The target is an SRPBCC domain-containing protein from Bacteroidota.

Target sequence: MQLTEFTKIEHFHVPAKKVYSSWLNSNKHSEMTGGEAEIEPKINSEFTAWDGYISGKIIELEEDHLIVMQWRTDEFDEEDEDSLVTIQLTPTEDGCELTLIHQNIPANQPDYNIGWTEHYFKPMKEYFQS

Starting nanobody: QVQLVESGGGLVQAGGSLRLSCAASGFTVSSYSMAWYRQAPGKEREWVAAIRRRRGTIKYADSVKGRFTISRDNAKNTVYLQMNSLKPEDTAVYYCYVMKYDKYWGQGTQVTVSA

All structures and effects here come from computational prediction rather than measurement, and real binding may differ.

We begin with M99R in the nanobody's CDR3 (numbering is sequential along each chain), and the predicted effect is negative. Met99 rests against the target's Trp50, Tyr53 and His119. Arginine gives up His119 and forms a salt bridge with target Asp51, while the binder's Tyr37 loses its hold on that aspartate. The new charge seems to disrupt an existing arrangement, and the starting design remains the incumbent, our best so far.

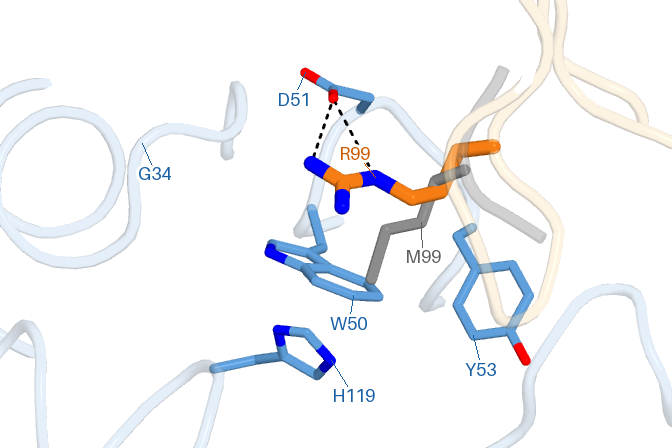
M99R near target Trp50, Asp51, Tyr53 and His119, with the old side chain in gray, the new one in orange and target residues in blue. Only one of the repeated predictions is pictured each time, with dashes for its possible hydrogen bonds; the description keeps to bonds found in a majority of the models.

Combining R53K, Y97W and K103Q gives a better predicted binder. Lys53 keeps arginine's hydrogen bond to the backbone of target Asp74, and Gln103 still lies against target Trp50. Trp97 reaches both Trp50 and Asp51 on the target, where tyrosine met only Asp51, and the binder's Trp47 gains a hydrogen bond to Asp51. The larger ring may help, though no mutation is tested alone. All three carry forward.

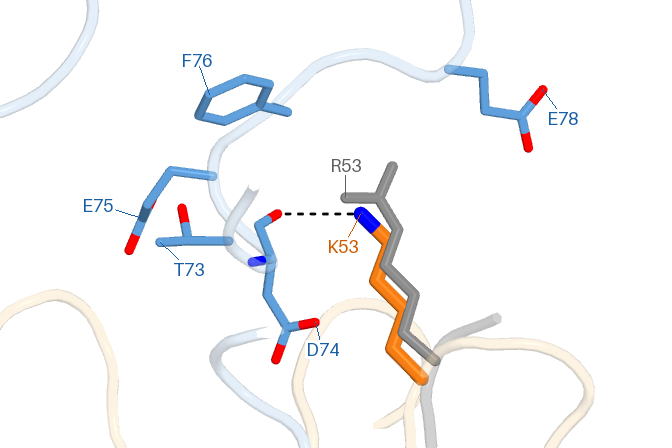
R53K beside target Asp74, Glu75 and Phe76.

With S31G, R52Y and M99F, computed binding goes down sharply. Ser31 only grazes the target, but Arg52 bonds with its Glu38 and Thr48, and Met99 sits among its aromatic rings. The mutant cannot be placed reliably on the target, so the damage cannot be traced to one change.

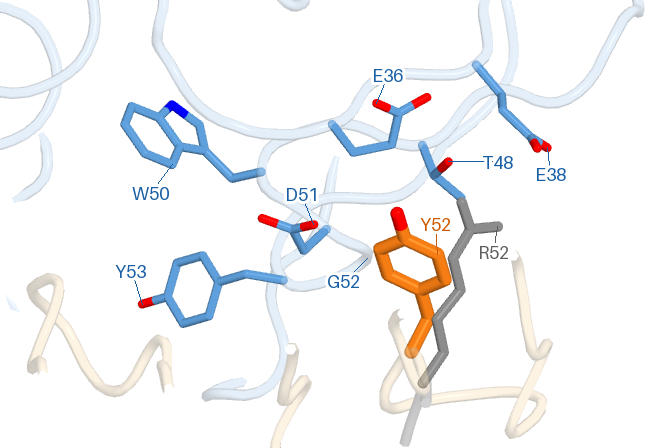
R52Y, overlaid on the earlier design's pose, near target Glu38, Thr48 and Asp51.

The mutant carrying K53Y, K59H and Q103I is a much poorer predicted binder. In the incumbent, Lys53 meets target Asp74, Lys59 pairs with target Glu38, and Gln103 touches target Trp50. Removing two lysines from beside acidic residues could be costly, but there is no dependable complex to confirm it.

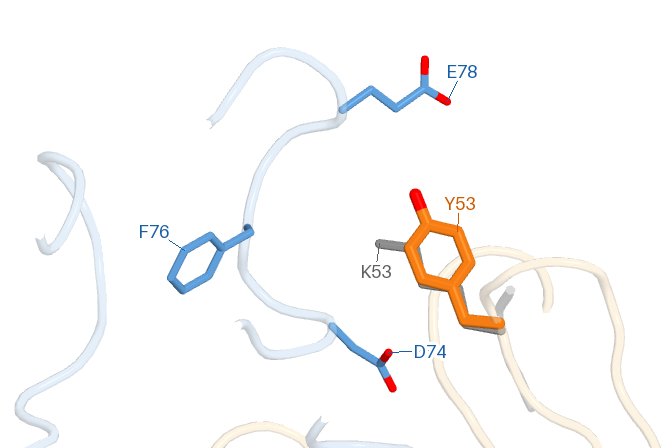
K53Y with target Asp74, Phe76 and Glu78.

For S31R, S33W and Y101L together, the predicted effect is strongly negative. Little Ser33 hydrogen-bonds to target Gly52 and Asp74, where tryptophan may not fit. Tyr101 lies along target Pro110, Asp111 and Gly115, making side-chain hydrogen bonds that leucine cannot. Either loss is a plausible cause, though the new binding geometry is uncertain.

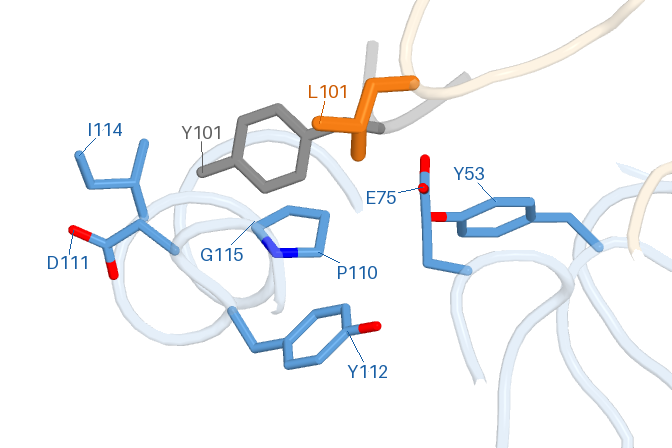
Y101L near target Pro110, Asp111 and Gly115.

Next comes G56N in CDR2, and computed binding goes up. Neither glycine nor asparagine makes a lasting contact with the target, so the contacts do not explain the gain. Asn56 joins the incumbent.

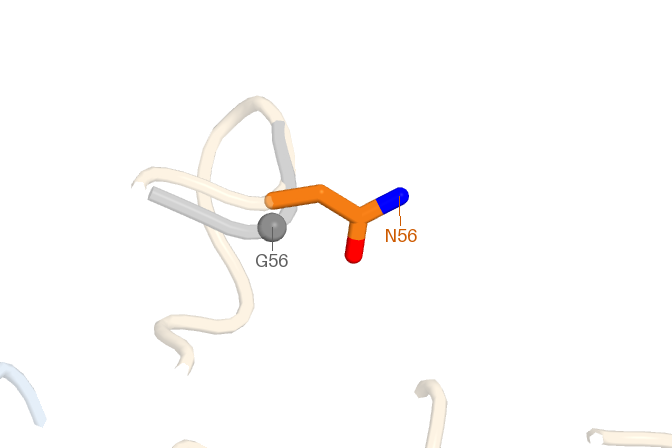
G56N, with no target residue close enough to draw.

D102G, in CDR3, makes a poorer predicted binder. Aspartate hydrogen-bonds to target His119, which glycine hardly reaches. The binder's neighboring Tyr101 also lets go of target Gly115, suggesting that Asp102 helps hold the loop against the target's helix.

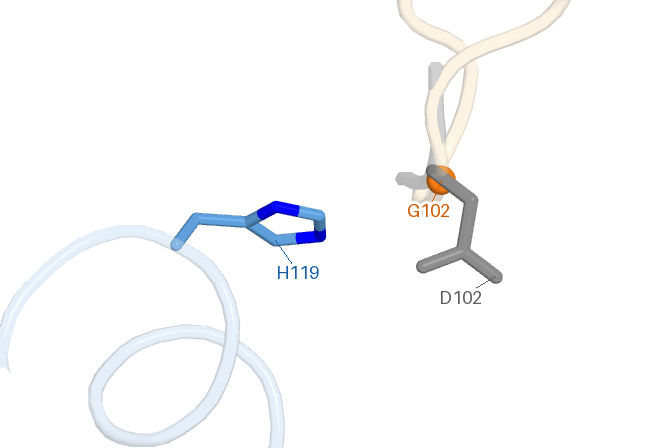
D102G beside target His119.

When S33Q, K53N and R54F arrive together, computed binding goes far down, leaving no trustworthy pose. Ser33 and Lys53 both hold target Asp74 in the incumbent, while Arg54 merely brushes target Ser55. Crowding at position 33 or the loss of positive charge might be responsible.

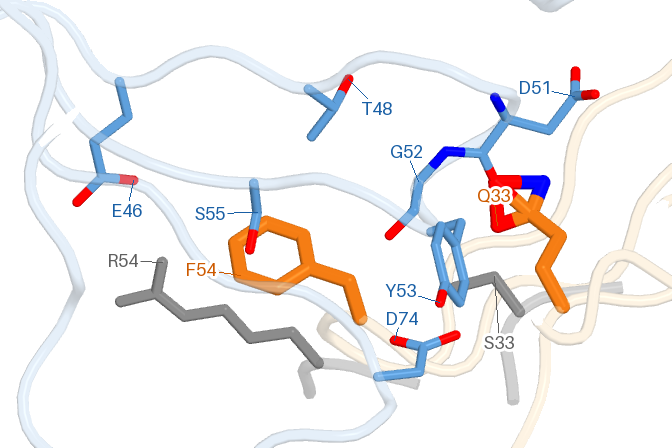
S33Q and R54F with target Glu46, Gly52, Ser55 and Asp74.

Y32T, a single mutation in CDR1, has a large negative predicted effect. Tyr32 nestles against target Tyr53, Asp74 and Glu75 and hydrogen-bonds to Glu75. Threonine is probably too short to do that job, and no convincing complex emerges.

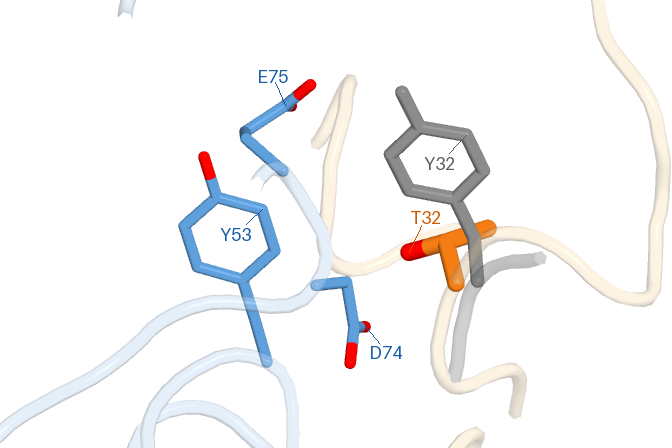
Y32T, overlaid on the earlier design's pose, near target Tyr53, Asp74 and Glu75.

S31W, K100Y and Y101W yield a far poorer predicted binder. Ser31 and Lys100 make only glancing contact, whereas Tyr101 is tied to the target through both backbone and side chain. Tryptophan lacks its hydroxyl and has a different shape, but with the mutant's placement unresolved, bulk at the other two positions could also matter.

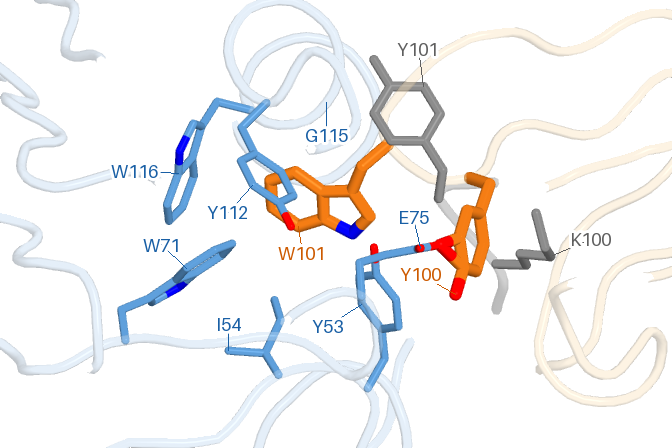
Y101W and K100Y near target Tyr53, Glu75, Gly115 and Trp116.

With Y32K, computed binding goes down steeply. Lysine forms a salt bridge to target Glu75 but loses tyrosine's packing, and the backbone of the binder's Tyr101 loses its hydrogen bond to target Tyr53. Taken with Y32T, this suggests that the site needs the ring's broad surface, and that a complementary charge is no substitute.

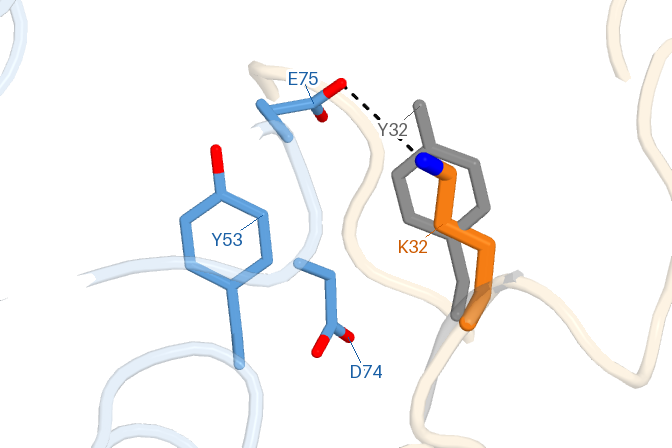
Y32K beside target Tyr53, Asp74 and Glu75.

The predicted effect of R54I, W97N and D102S is heavily negative. These mutations remove a peripheral positive charge, the ring that covers target Trp50 and Asp51, and the carboxylate that bonds to target His119. Their costs cannot be separated, and the new contacts are too uncertain to read.

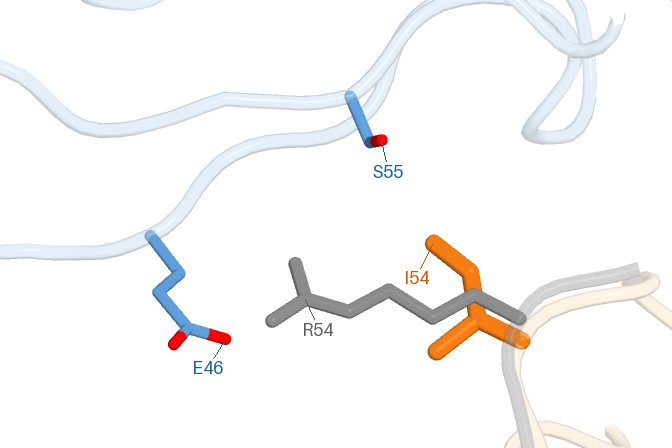
R54I, overlaid on the earlier design's pose, near target Glu46 and Ser55.

R52Y on its own, in CDR2, produces a much better predicted binder. Tyrosine gives up arginine's salt bridge to target Glu38, but keeps the hydrogen bond to target Thr48 and the packing against Thr48 and Gly52, and now leans on target Asp51 as well. A flat ring apparently suits this strand and loop better than a flexible charged chain. Tyr52 enters the incumbent. The same mutation fared badly alongside S31G and M99F, a reminder that a losing combination can hide a useful change.

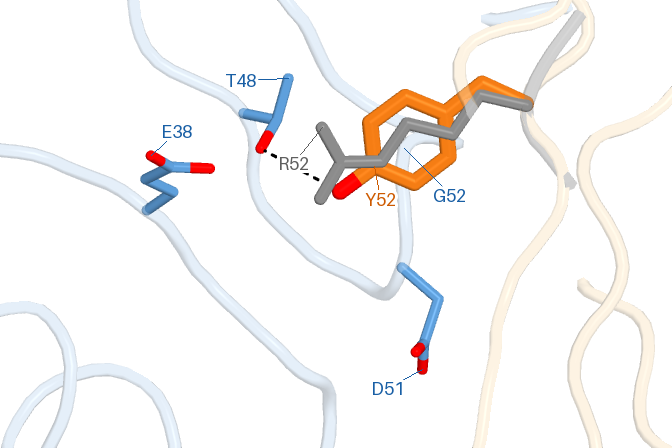
R52Y with target Glu38, Thr48, Asp51 and Gly52.

Q103I alone leaves computed binding essentially unchanged. Isoleucine keeps glutamine's contact with target Trp50 and adds target His119, but the binder's Asp102 loses its bond to His119 and its Tyr101 slips off target Gly115. Gains and losses seem to cancel, so Gln103 stays.

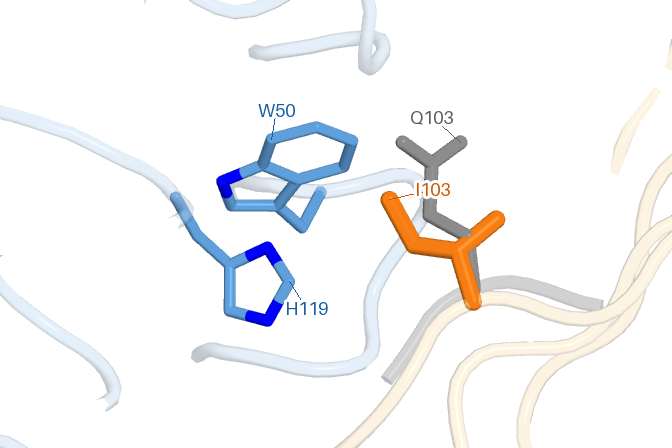
Q103I near target Trp50 and His119.

Y52T, K53R and D102G together send computed binding a long way down, with no credible pose. Arginine at 53 bonded to the same target backbone in the starting design as lysine does now. Likelier culprits are the loss of the Tyr52 ring and D102G, which already hurt alone.

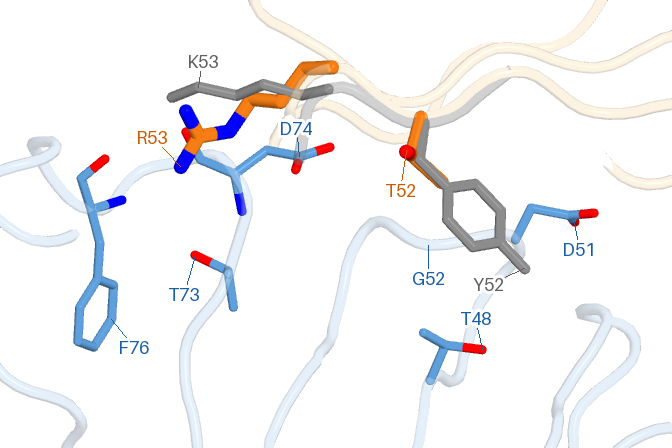
K53R and Y52T, overlaid on the earlier design's pose, near target Thr48, Asp51, Asp74 and Phe76.

The best design overall carries R52Y, R53K, G56N, Y97W and K103Q, and is a far better predicted binder than the start, with a confidently modelled interface.

Final nanobody: QVQLVESGGGLVQAGGSLRLSCAASGFTVSSYSMAWYRQAPGKEREWVAAIYKRRNTIKYADSVKGRFTISRDNAKNTVYLQMNSLKPEDTAVYYCWVMKYDQYWGQGTQVTVSA

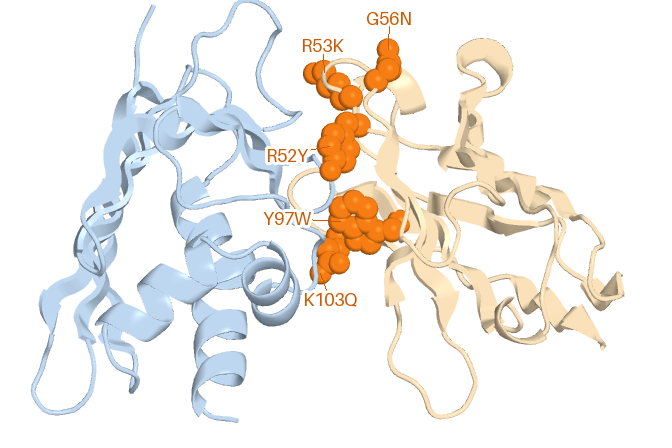
The final complex, with the target in pale blue, the binder in pale orange and side chains that differ from the start as orange spheres.

So what does this target want? The predictions favor aromatic side chains laid against its loops, especially ones that also hydrogen-bond. The clearest cases are the binder's Tyr52, against target Thr48, Asp51 and Gly52, and its Tyr32, against target Asp74 and Glu75. Binder Trp97, over target Trp50 and Asp51, and binder Tyr101, beside target Asp111 and Gly115, fit the pattern, though both positions change only in combinations.

Around those rings, the favored binder keeps an uncharged methionine at 99, an aspartate at 102 for target His119 and, for unclear reasons, asparagine at 56. On less direct evidence, it keeps a small polar residue at 33 and positive charges at 53 and 59, facing target Asp74 and Glu38. Position 103 accepts glutamine or isoleucine. The predictions argue against shrinking the interface rings, stripping the side chain from 102, or trading packing for a salt bridge at 32 or 99, however inviting the target's acidic residues look.